Mutations of an antibody Fv directed at a YdhG-like protein

The target is a YdhG-like domain-containing protein from Alphaproteobacteria.

Target sequence: MDFATAEQIGAMIEEIVAAAAPSAKGRAMYGGRVFEMEAGNPKTLFAGFFVYDGHASLEFSHGARFEDPAGHLEGKGKHRRHVKLRTAEDVEAKDVAGFMAQAVRLATEPA

Starting Fv, numbered sequentially along each chain: VH: QVQLVQSGAEVKKPGASVKVSCKAFGYTFTFYAIHWVRQAPGQGLEWVGWIIGNSGETNYAQKFQGRVTMTRDTSISTAYMELSRLRSDDTAVYYCARLGYGEQARDIWGQGTMVTVSS VL: DIQMTQSPSSVSASVGDRVTIACRASESINDNLNWYQQRPGKAPQLLIYAAELLKSGVPSRFSGSGSGTDFTLTINSLQPEDFATYYCQQNLDDPLTFGGGTKLEIK

Folding the sequences together gives this model.
Amino acid sequence: MDFATAEQIGAMIEEIVAAAAPSAKGRAMYGGRVFEMEAGNPKTLFAGFFVYDGHASLEFSHGARFEDPAGHLEGKGKHRRHVKLRTAEDVEAKDVAGFMAQAVRLATEPA
Amino acid sequence: QVQLVQSGAEVKKPGASVKVSCKAFGYTFTFYAIHWVRQAPGQGLEWVGWIIGNSGETNYAQKFQGRVTMTRDTSISTAYMELSRLRSDDTAVYYCARLGYGEQARDIWGQGTMVTVSS
Amino acid sequence: DIQMTQSPSSVSASVGDRVTIACRASESINDNLNWYQQRPGKAPQLLIYAAELLKSGVPSRFSGSGSGTDFTLTINSLQPEDFATYYCQQNLDDPLTFGGGTKLEIK
Repeated sequence: MDFATAEQIGAMIEEIVAAAAPSAKGRAMYGGRVFEMEAGNPKTLFAGFFVYDGHASLEFSHGARFEDPAGHLEGKGKHRRHVKLRTAEDVEAKDVAGFMAQAVRLATEPA
Repeated sequence: QVQLVQSGAEVKKPGASVKVSCKAFGYTFTFYAIHWVRQAPGQGLEWVGWIIGNSGETNYAQKFQGRVTMTRDTSISTAYMELSRLRSDDTAVYYCARLGYGEQARDIWGQGTMVTVSS
Repeated sequence: DIQMTQSPSSVSASVGDRVTIACRASESINDNLNWYQQRPGKAPQLLIYAAELLKSGVPSRFSGSGSGTDFTLTINSLQPEDFATYYCQQNLDDPLTFGGGTKLEIK
């Protein structure tokens, strides 16, 4: 994946987060970007965006609880799921906005 | 072949500085952070900080703030860690590592660089 | 900072034994815990991420469990190559912090 595509996908993710959770704050982590519902509180981390050589990954802290009828989520953990993004078109095609809305809902619910 | 290759062992006197290099092979250096972790002889692992390959942004453990400087040269896919005002308790093996988050964690560690600080 | 307390500091065991190593975080880290193996003279190697998931190529005799503050690494049926030092490490927040290590020695 080239740098320009990675930057484009990253900008699209930032816009989707801003729309779904205007109060959420991003920060650097592991060379990527993570999003906290409450700034400075790592326990409220609900999503993270990381770029790898072959794809970008959008990680969801509680993705195991998502509705995913099309089967876009990957991962085997008790809680975490991710979606792999290779092109800007993947952001819409893999329903990133829908997953982000679910992530924000779960992050704002009582445990 | 993905790997990190570090510069050779260093012997320094107290008060000197040391600069360790970490060259990346086989992956896109600018996509990742490089972490620095040290290990004193017979002791555990201690995180020093990270540098982001693309932006050059850094974050240092409080213990090293003011004595450590991390830099990189993207044209040769190389990260550097410089530690100043060395003292004997800085004697350690210094590792660079590409650490990952989540299920796609593909950690890659350099071979380590022994830094010995002695009078 | 999130402190990681690891126990025991050392354990002596025989090939074929089952060993359990404990790790406690000073505050909840959910599943943001890694386990590393370090053989003498070598860099650490990731064994387990997200508390319970084996890195590709890690033998199934290794398992991790736990969430929140209390975590366990278990090695079933020890093999000669398993005698090493093991570290837990939290990756929820900077600074990344490691447990003090558990040295596993042959009896």

All structures and binding outcomes here are computed predictions, not measurements.

1. VH F31->V / VH I52->S. In the starting design, VH F31 lies against target F3, V51, Y52 and D53, while VH I52 grazes target A28 and G31. With these mutations, binding would probably be compromised, so the starting design stays. Valine keeps only target V51 and Y52, serine makes no stable contact, and VH T28 stops hydrogen bonding to target D53. Valine may be too small for this patch.

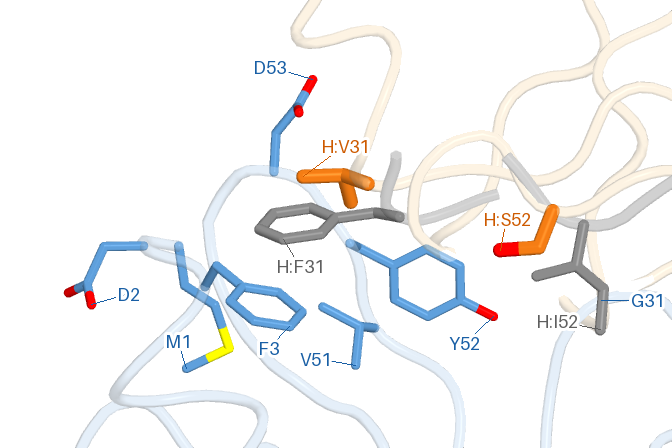
VH F31->V / VH I52->S near target F3, G31, V51 and Y52, with old side chains gray, new ones orange and target residues blue. The close-ups each come from a single predicted structure, whose polar contacts are dashed; a bond that most other predictions lack is treated as absent in the text.

2. VH E103->L / VH Q104->E. VH E103 touches target G75 and hydrogen bonds to the K76 and G77 backbone; VH Q104 touches target Y52 and H82 and hydrogen bonds to H55, S57 and E59. Predicted affinity is roughly preserved, and the variant is not adopted. Leucine shifts to target E59, R80, R81 and H82, while VH E104 forms a salt bridge with target K84. Gains and losses may cancel.

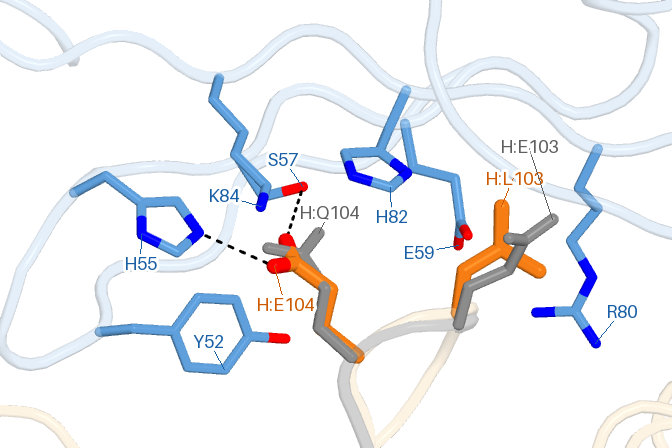
VH E103->L / VH Q104->E near target E59, R80, H82 and K84.

3. VH F31->W / VH E103->T / VL N32->W. The original residues contact the target's F3 patch, G75–G77 loop and R80, respectively. Modeling suggests poorer binding, and the variant is dropped. VH W31 reaches target D2 and A6 but leaves Y52 and D53, threonine hydrogen bonds to target E59 and H82, and VL W32 rests against target L45 and R80. The new packing may not repay the hydrogen bonds lost from VL N32 and VH T28.

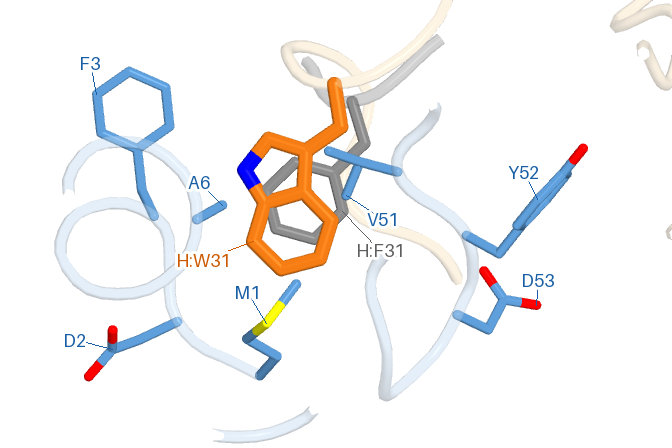
VH F31->W near target D2, F3, A6 and V51.

4. VH F31->I / VH E57->L / VL N91->Y. VH F31 covers the target's F3 patch, VH E57 brushes target A28, and VL N91 hydrogen bonds to target Y30. These mutations would probably weaken binding and are not kept. Isoleucine retains only target F3 and V51, leucine stays peripheral, and tyrosine touches target Y30 without the hydrogen bond. Either the reduced coverage or the missing bond could be responsible.

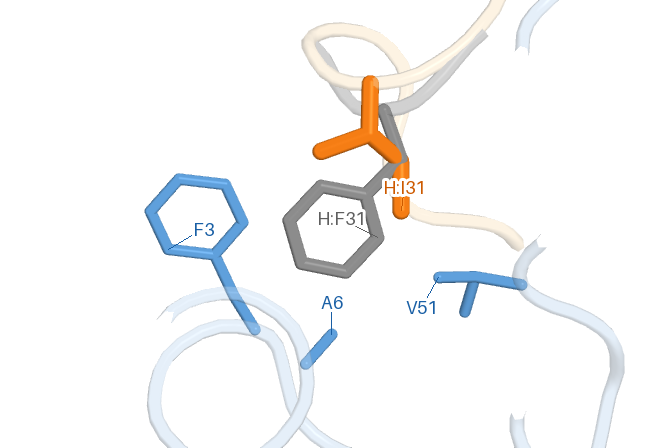
VH F31->I near target F3, A6 and V51, with the old binder superimposed on the new pose.

5. VH G102->H / VL D31->W. VH G102 skims target E59 and R80, and VL D31 forms a salt bridge with that arginine. Modeled affinity falls, leaving the starting design in place. Histidine meets target E59 and H82, and tryptophan meets target H62 and H79. The added bulk seems a poor exchange for the salt bridge and for VH L99's contact with target Y30, which also disappears.

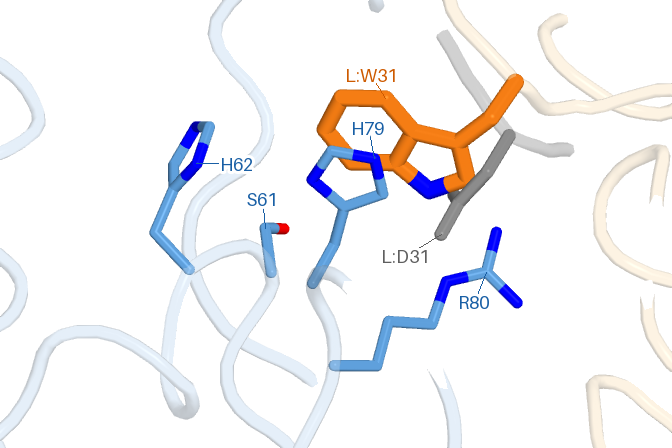
VL D31->W near target H62, H79 and R80.

6. VH Q104->E / VL N30->F / VL D31->E. VH Q104 hydrogen bonds to target H55, S57 and E59, VL N30 grazes target K43, and VL D31 pairs with target R80. The calculation suggests better binding, making this the best design so far. VH E104 gains a salt bridge to target K84, despite sitting near the like-charged E59. VL F30 lies against target K43, and VL E31 keeps the bridge to target R80 while touching H79. Since VH E104 brings no net gain in variant 2, the VL mutations may contribute, though none is isolated.

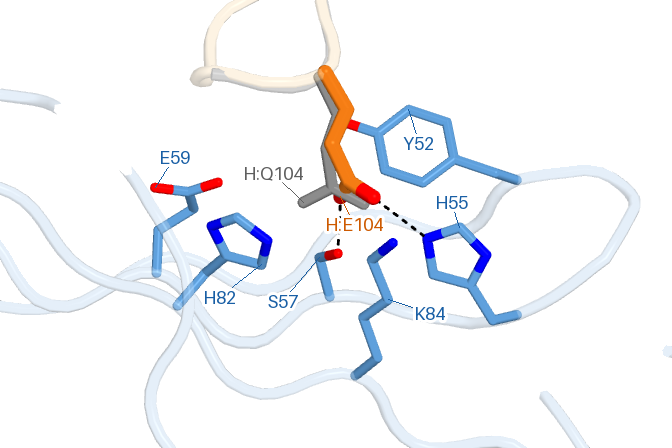
VH Q104->E near target H55, S57, E59 and K84.

7. VL N32->D / VL L92->F. In variant 6, VL N32 hydrogen bonds to target R80 and VL L92 touches target P42. If both were replaced, binding would probably suffer, so variant 6 stands. Aspartate forms a salt bridge with target R80 and phenylalanine spans target P42 and K43. The cost may lie elsewhere: VL E27 loses its salt bridge to target K43, and VH Y32 a hydrogen bond to target D53.

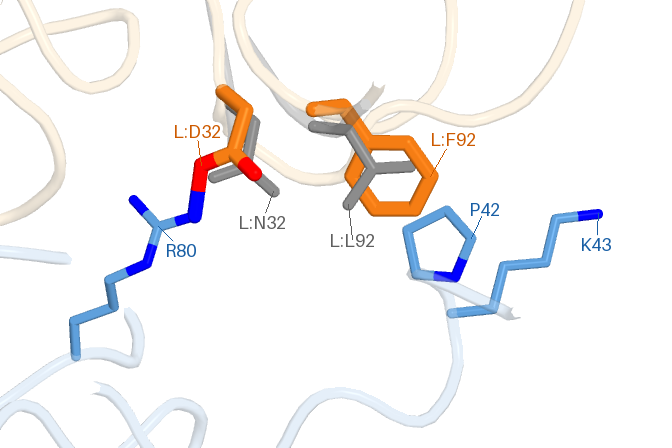
VL N32->D / VL L92->F near target P42, K43 and R80.

8. VH G100->R / VH G102->S. These CDR-H3 glycines scarcely reach the target, the first near its Y30 and the second near its Y52 and E59. Predicted affinity climbs, and this becomes the best design so far. Arginine hydrogen bonds to the backbone of target Y30 and V51 and lies against F50 and Y52, while serine hydrogen bonds to target Y52 and E59. A long side chain tipped with hydrogen bond donors plausibly suits a site combining aromatic rings and backbone carbonyls.

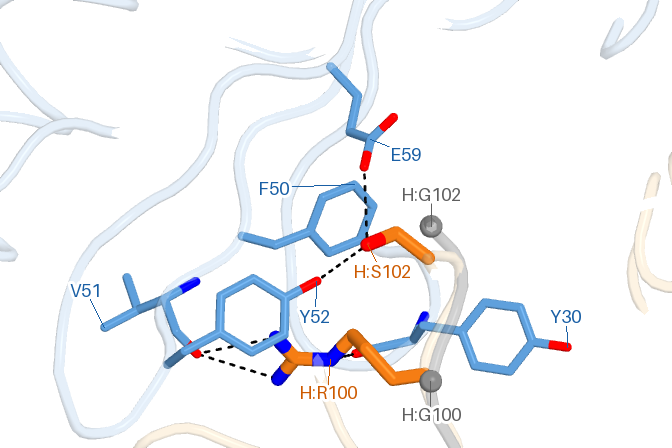
VH G100->R / VH G102->S near target Y30, F50, V51, Y52 and E59.

9. VH S102->G / VL K55->A. VH S102 hydrogen bonds to target Y52 and E59, whereas VL K55 has no stable target contact. Modeling suggests better binding, and both mutations enter the best design so far. Glycine gives up the serine's bonds, alanine stays off the target, and VH E104 loses target H55, S57 and H82. The contacts do not explain the gain, but the serine appears dispensable.

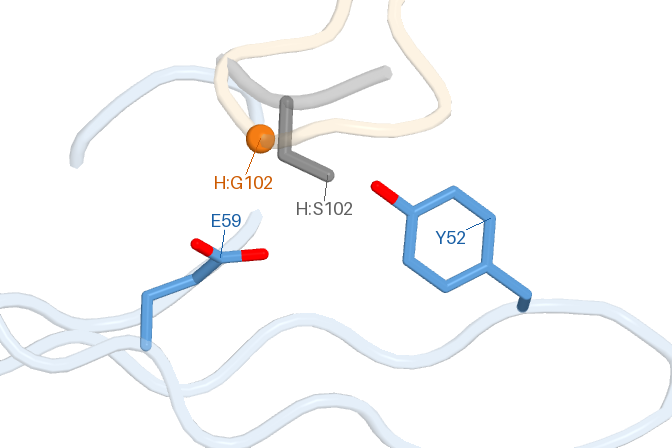
VH S102->G near target Y52 and E59.

10. VH T30->L / VH R100->G / VH E103->D. In variant 9, VH T30 brushes target F3, VH R100 links target Y30 to the F50–Y52 strand, and VH E103 touches target G75 and H82. Binding would probably be severely compromised, and the variant is dropped. Leucine settles against target F3, but glycine forfeits the arginine's network and aspartate sits close to target E59. The vacated site and charge repulsion may both contribute.

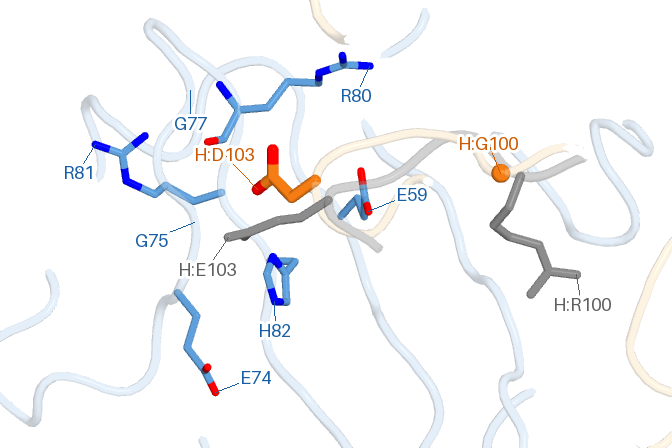
VH R100->G / VH E103->D, with target E59, G75, R80 and H82.

11. VH H35->E / VH R100->K / VL L92->Q. VH H35 and VH R100 both engage target Y30, and VL L92 touches target P42 and K43. Computed affinity drops sharply, so variant 9 stays. Neither new VH residue holds a stable contact, VH F31 and VH Y32 lose target D53, and the glutamine's backbone hydrogen bonds to target Y30. Positive charge alone may not replace arginine, although the accompanying mutations cloud that inference.

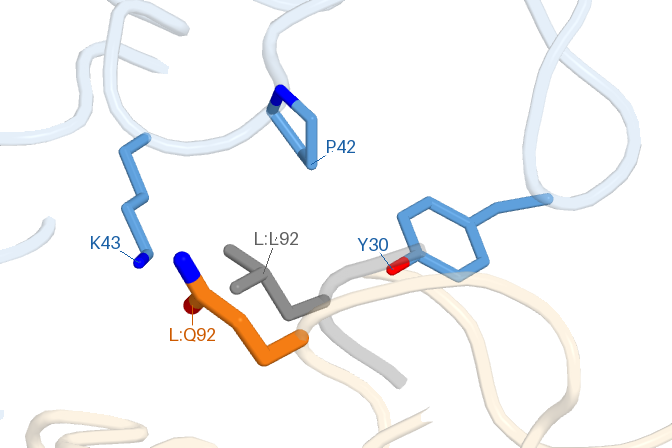
VL L92->Q near target Y30, P42 and K43.

12. VH R98->V / VL Q89->F. The original residues only graze target D53 and Y30, respectively. The calculation suggests much poorer binding, and neither mutation is kept. Valine has no stable contact and phenylalanine remains marginal, yet VH R100 loses target F50 and its bonds to the target backbone. One or both original residues may help position CDR-H3.

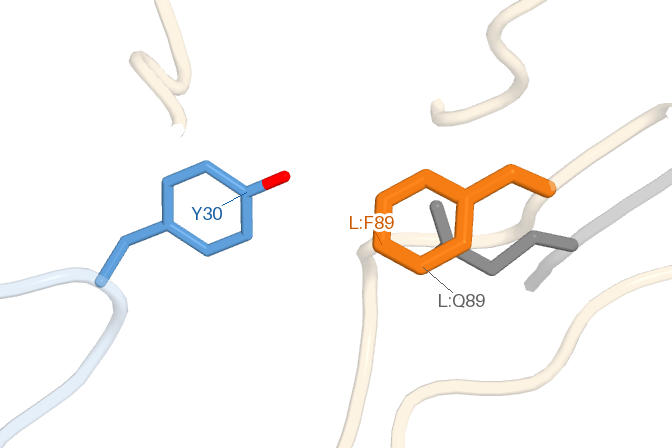
VL Q89->F near target Y30.

13. VH R100->G / VL E31->D. VH R100 holds the backbone of target Y30 and V51, while VL E31 in variant 9 only skims target H79 and R80. This pair would probably impair binding greatly and is discarded. Aspartate restores the salt bridge to target R80, but glycine hardly reaches target Y30, VH L99 loses that tyrosine, and VL F30 loses target K43. The bridge apparently cannot offset these losses.

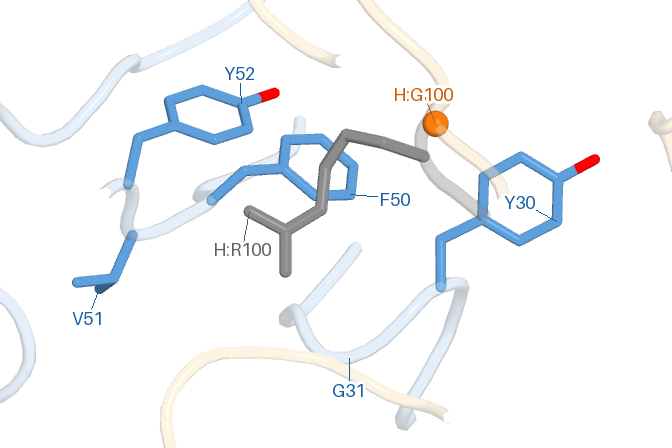
VH R100->G near target Y30, F50, V51 and Y52.

14. VH R100->G / VL F30->I. VH R100 occupies the site beside target F50 and Y52, and VL F30 rests on target K43. Predicted affinity declines, and variant 9 is retained. Isoleucine still contacts target K43, so the missing arginine network is the likelier cause.

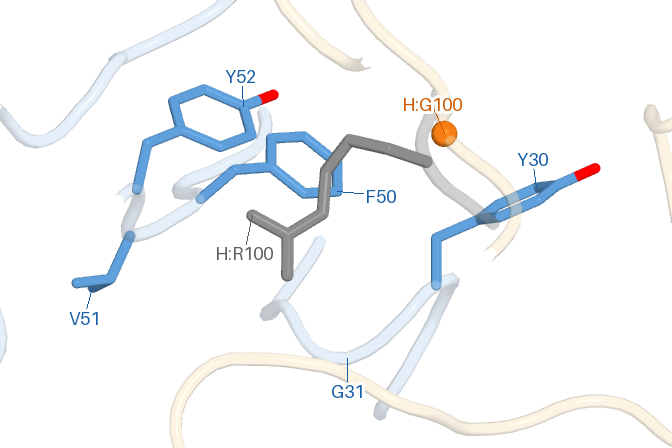
VH R100->G beside target Y30, G31 and F50–Y52.

15. VH R100->G / VH E104->I / VL E31->D. VH R100 bonds to the target backbone, VH E104 pairs with target K84, and VL E31 brushes target H79 and R80. Modeling suggests far poorer binding, and the variant is set aside. Isoleucine touches target Y52 and aspartate pairs with target R80, but the arginine network and the bridge to target K84 are gone. These losses may compound each other.

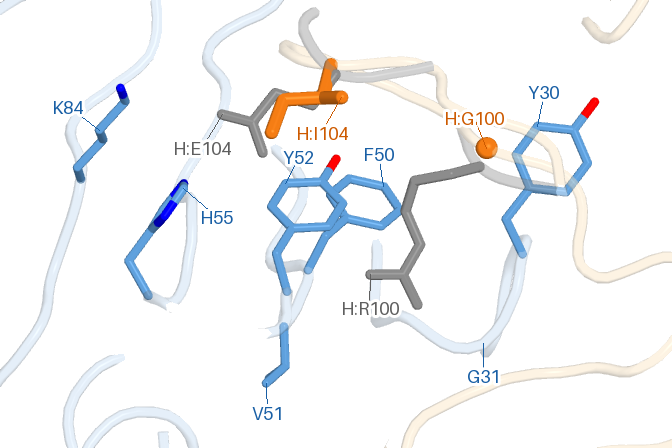
VH R100->G / VH E104->I near target Y30, F50, Y52 and K84.

16. VH I52->D / VH R100->G / VH E103->S. VH I52 grazes target A28, VH R100 spans target Y30 and F50–Y52, and VH E103 touches target G75 and H82. With these mutations, binding would probably be much weaker, so none is kept. Serine hydrogen bonds to target E59, but aspartate has no stable contact, glycine vacates the arginine's site, and VH T28 and VH F31 lose target D53. A looser hold around the target's F50–D53 segment is a plausible cause.

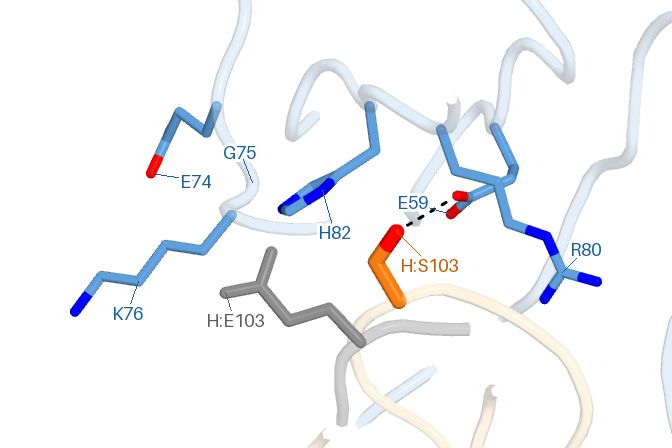
VH E103->S near target E59, G75, R80 and H82.

The best design overall is variant 9, which is predicted to bind far better than the start, through a confidently modeled interface. It carries VH G100->R / VH Q104->E / VL N30->F / VL D31->E / VL K55->A.

Final Fv: VH: QVQLVQSGAEVKKPGASVKVSCKAFGYTFTFYAIHWVRQAPGQGLEWVGWIIGNSGETNYAQKFQGRVTMTRDTSISTAYMELSRLRSDDTAVYYCARLRYGEEARDIWGQGTMVTVSS VL: DIQMTQSPSSVSASVGDRVTIACRASESIFENLNWYQQRPGKAPQLLIYAAELLASGVPSRFSGSGSGTDFTLTINSLQPEDFATYYCQQNLDDPLTFGGGTKLEIK

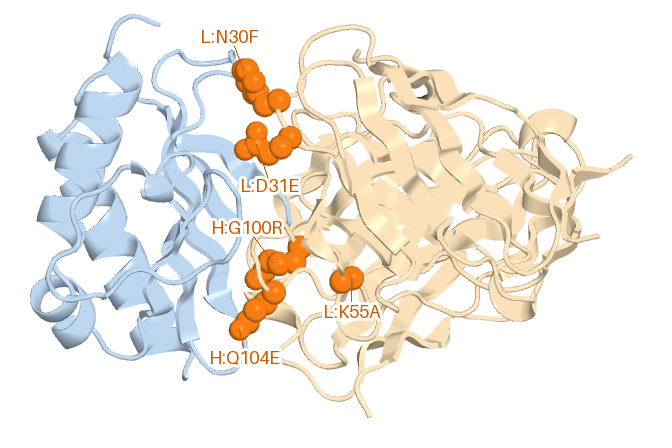
The whole final complex, with the target pale blue, the binder pale orange and side chains that differ from the start as orange spheres.

The predictions favor a binder centered on target Y30 and F50–D53. Arginine at VH 100 supplies aromatic packing and hydrogen bonds to the target backbone; every variant replacing it fares worse, though none changes it alone. VH H35, L99 and Y101 and VL N91 and L96 surround target Y30. Phenylalanine at VH 31 covers the largely hydrophobic patch at target F3, while the polar VH T28 and Y32 hold target D53. The target's basic residues are met by glutamate at VH 104 for K84, glutamate at VL 27 and phenylalanine at VL 30 for K43, and asparagine at VL 32 for R80. Glycine suffices at VH 102.

On the evidence of combined mutations, the predictions disfavor resizing VH F31, placing tryptophan at VL 31 or 32, and replacing possible supporting residues such as VH R98 and VL Q89. They also disfavor gaining a salt bridge to target R80 at the expense of the central contacts.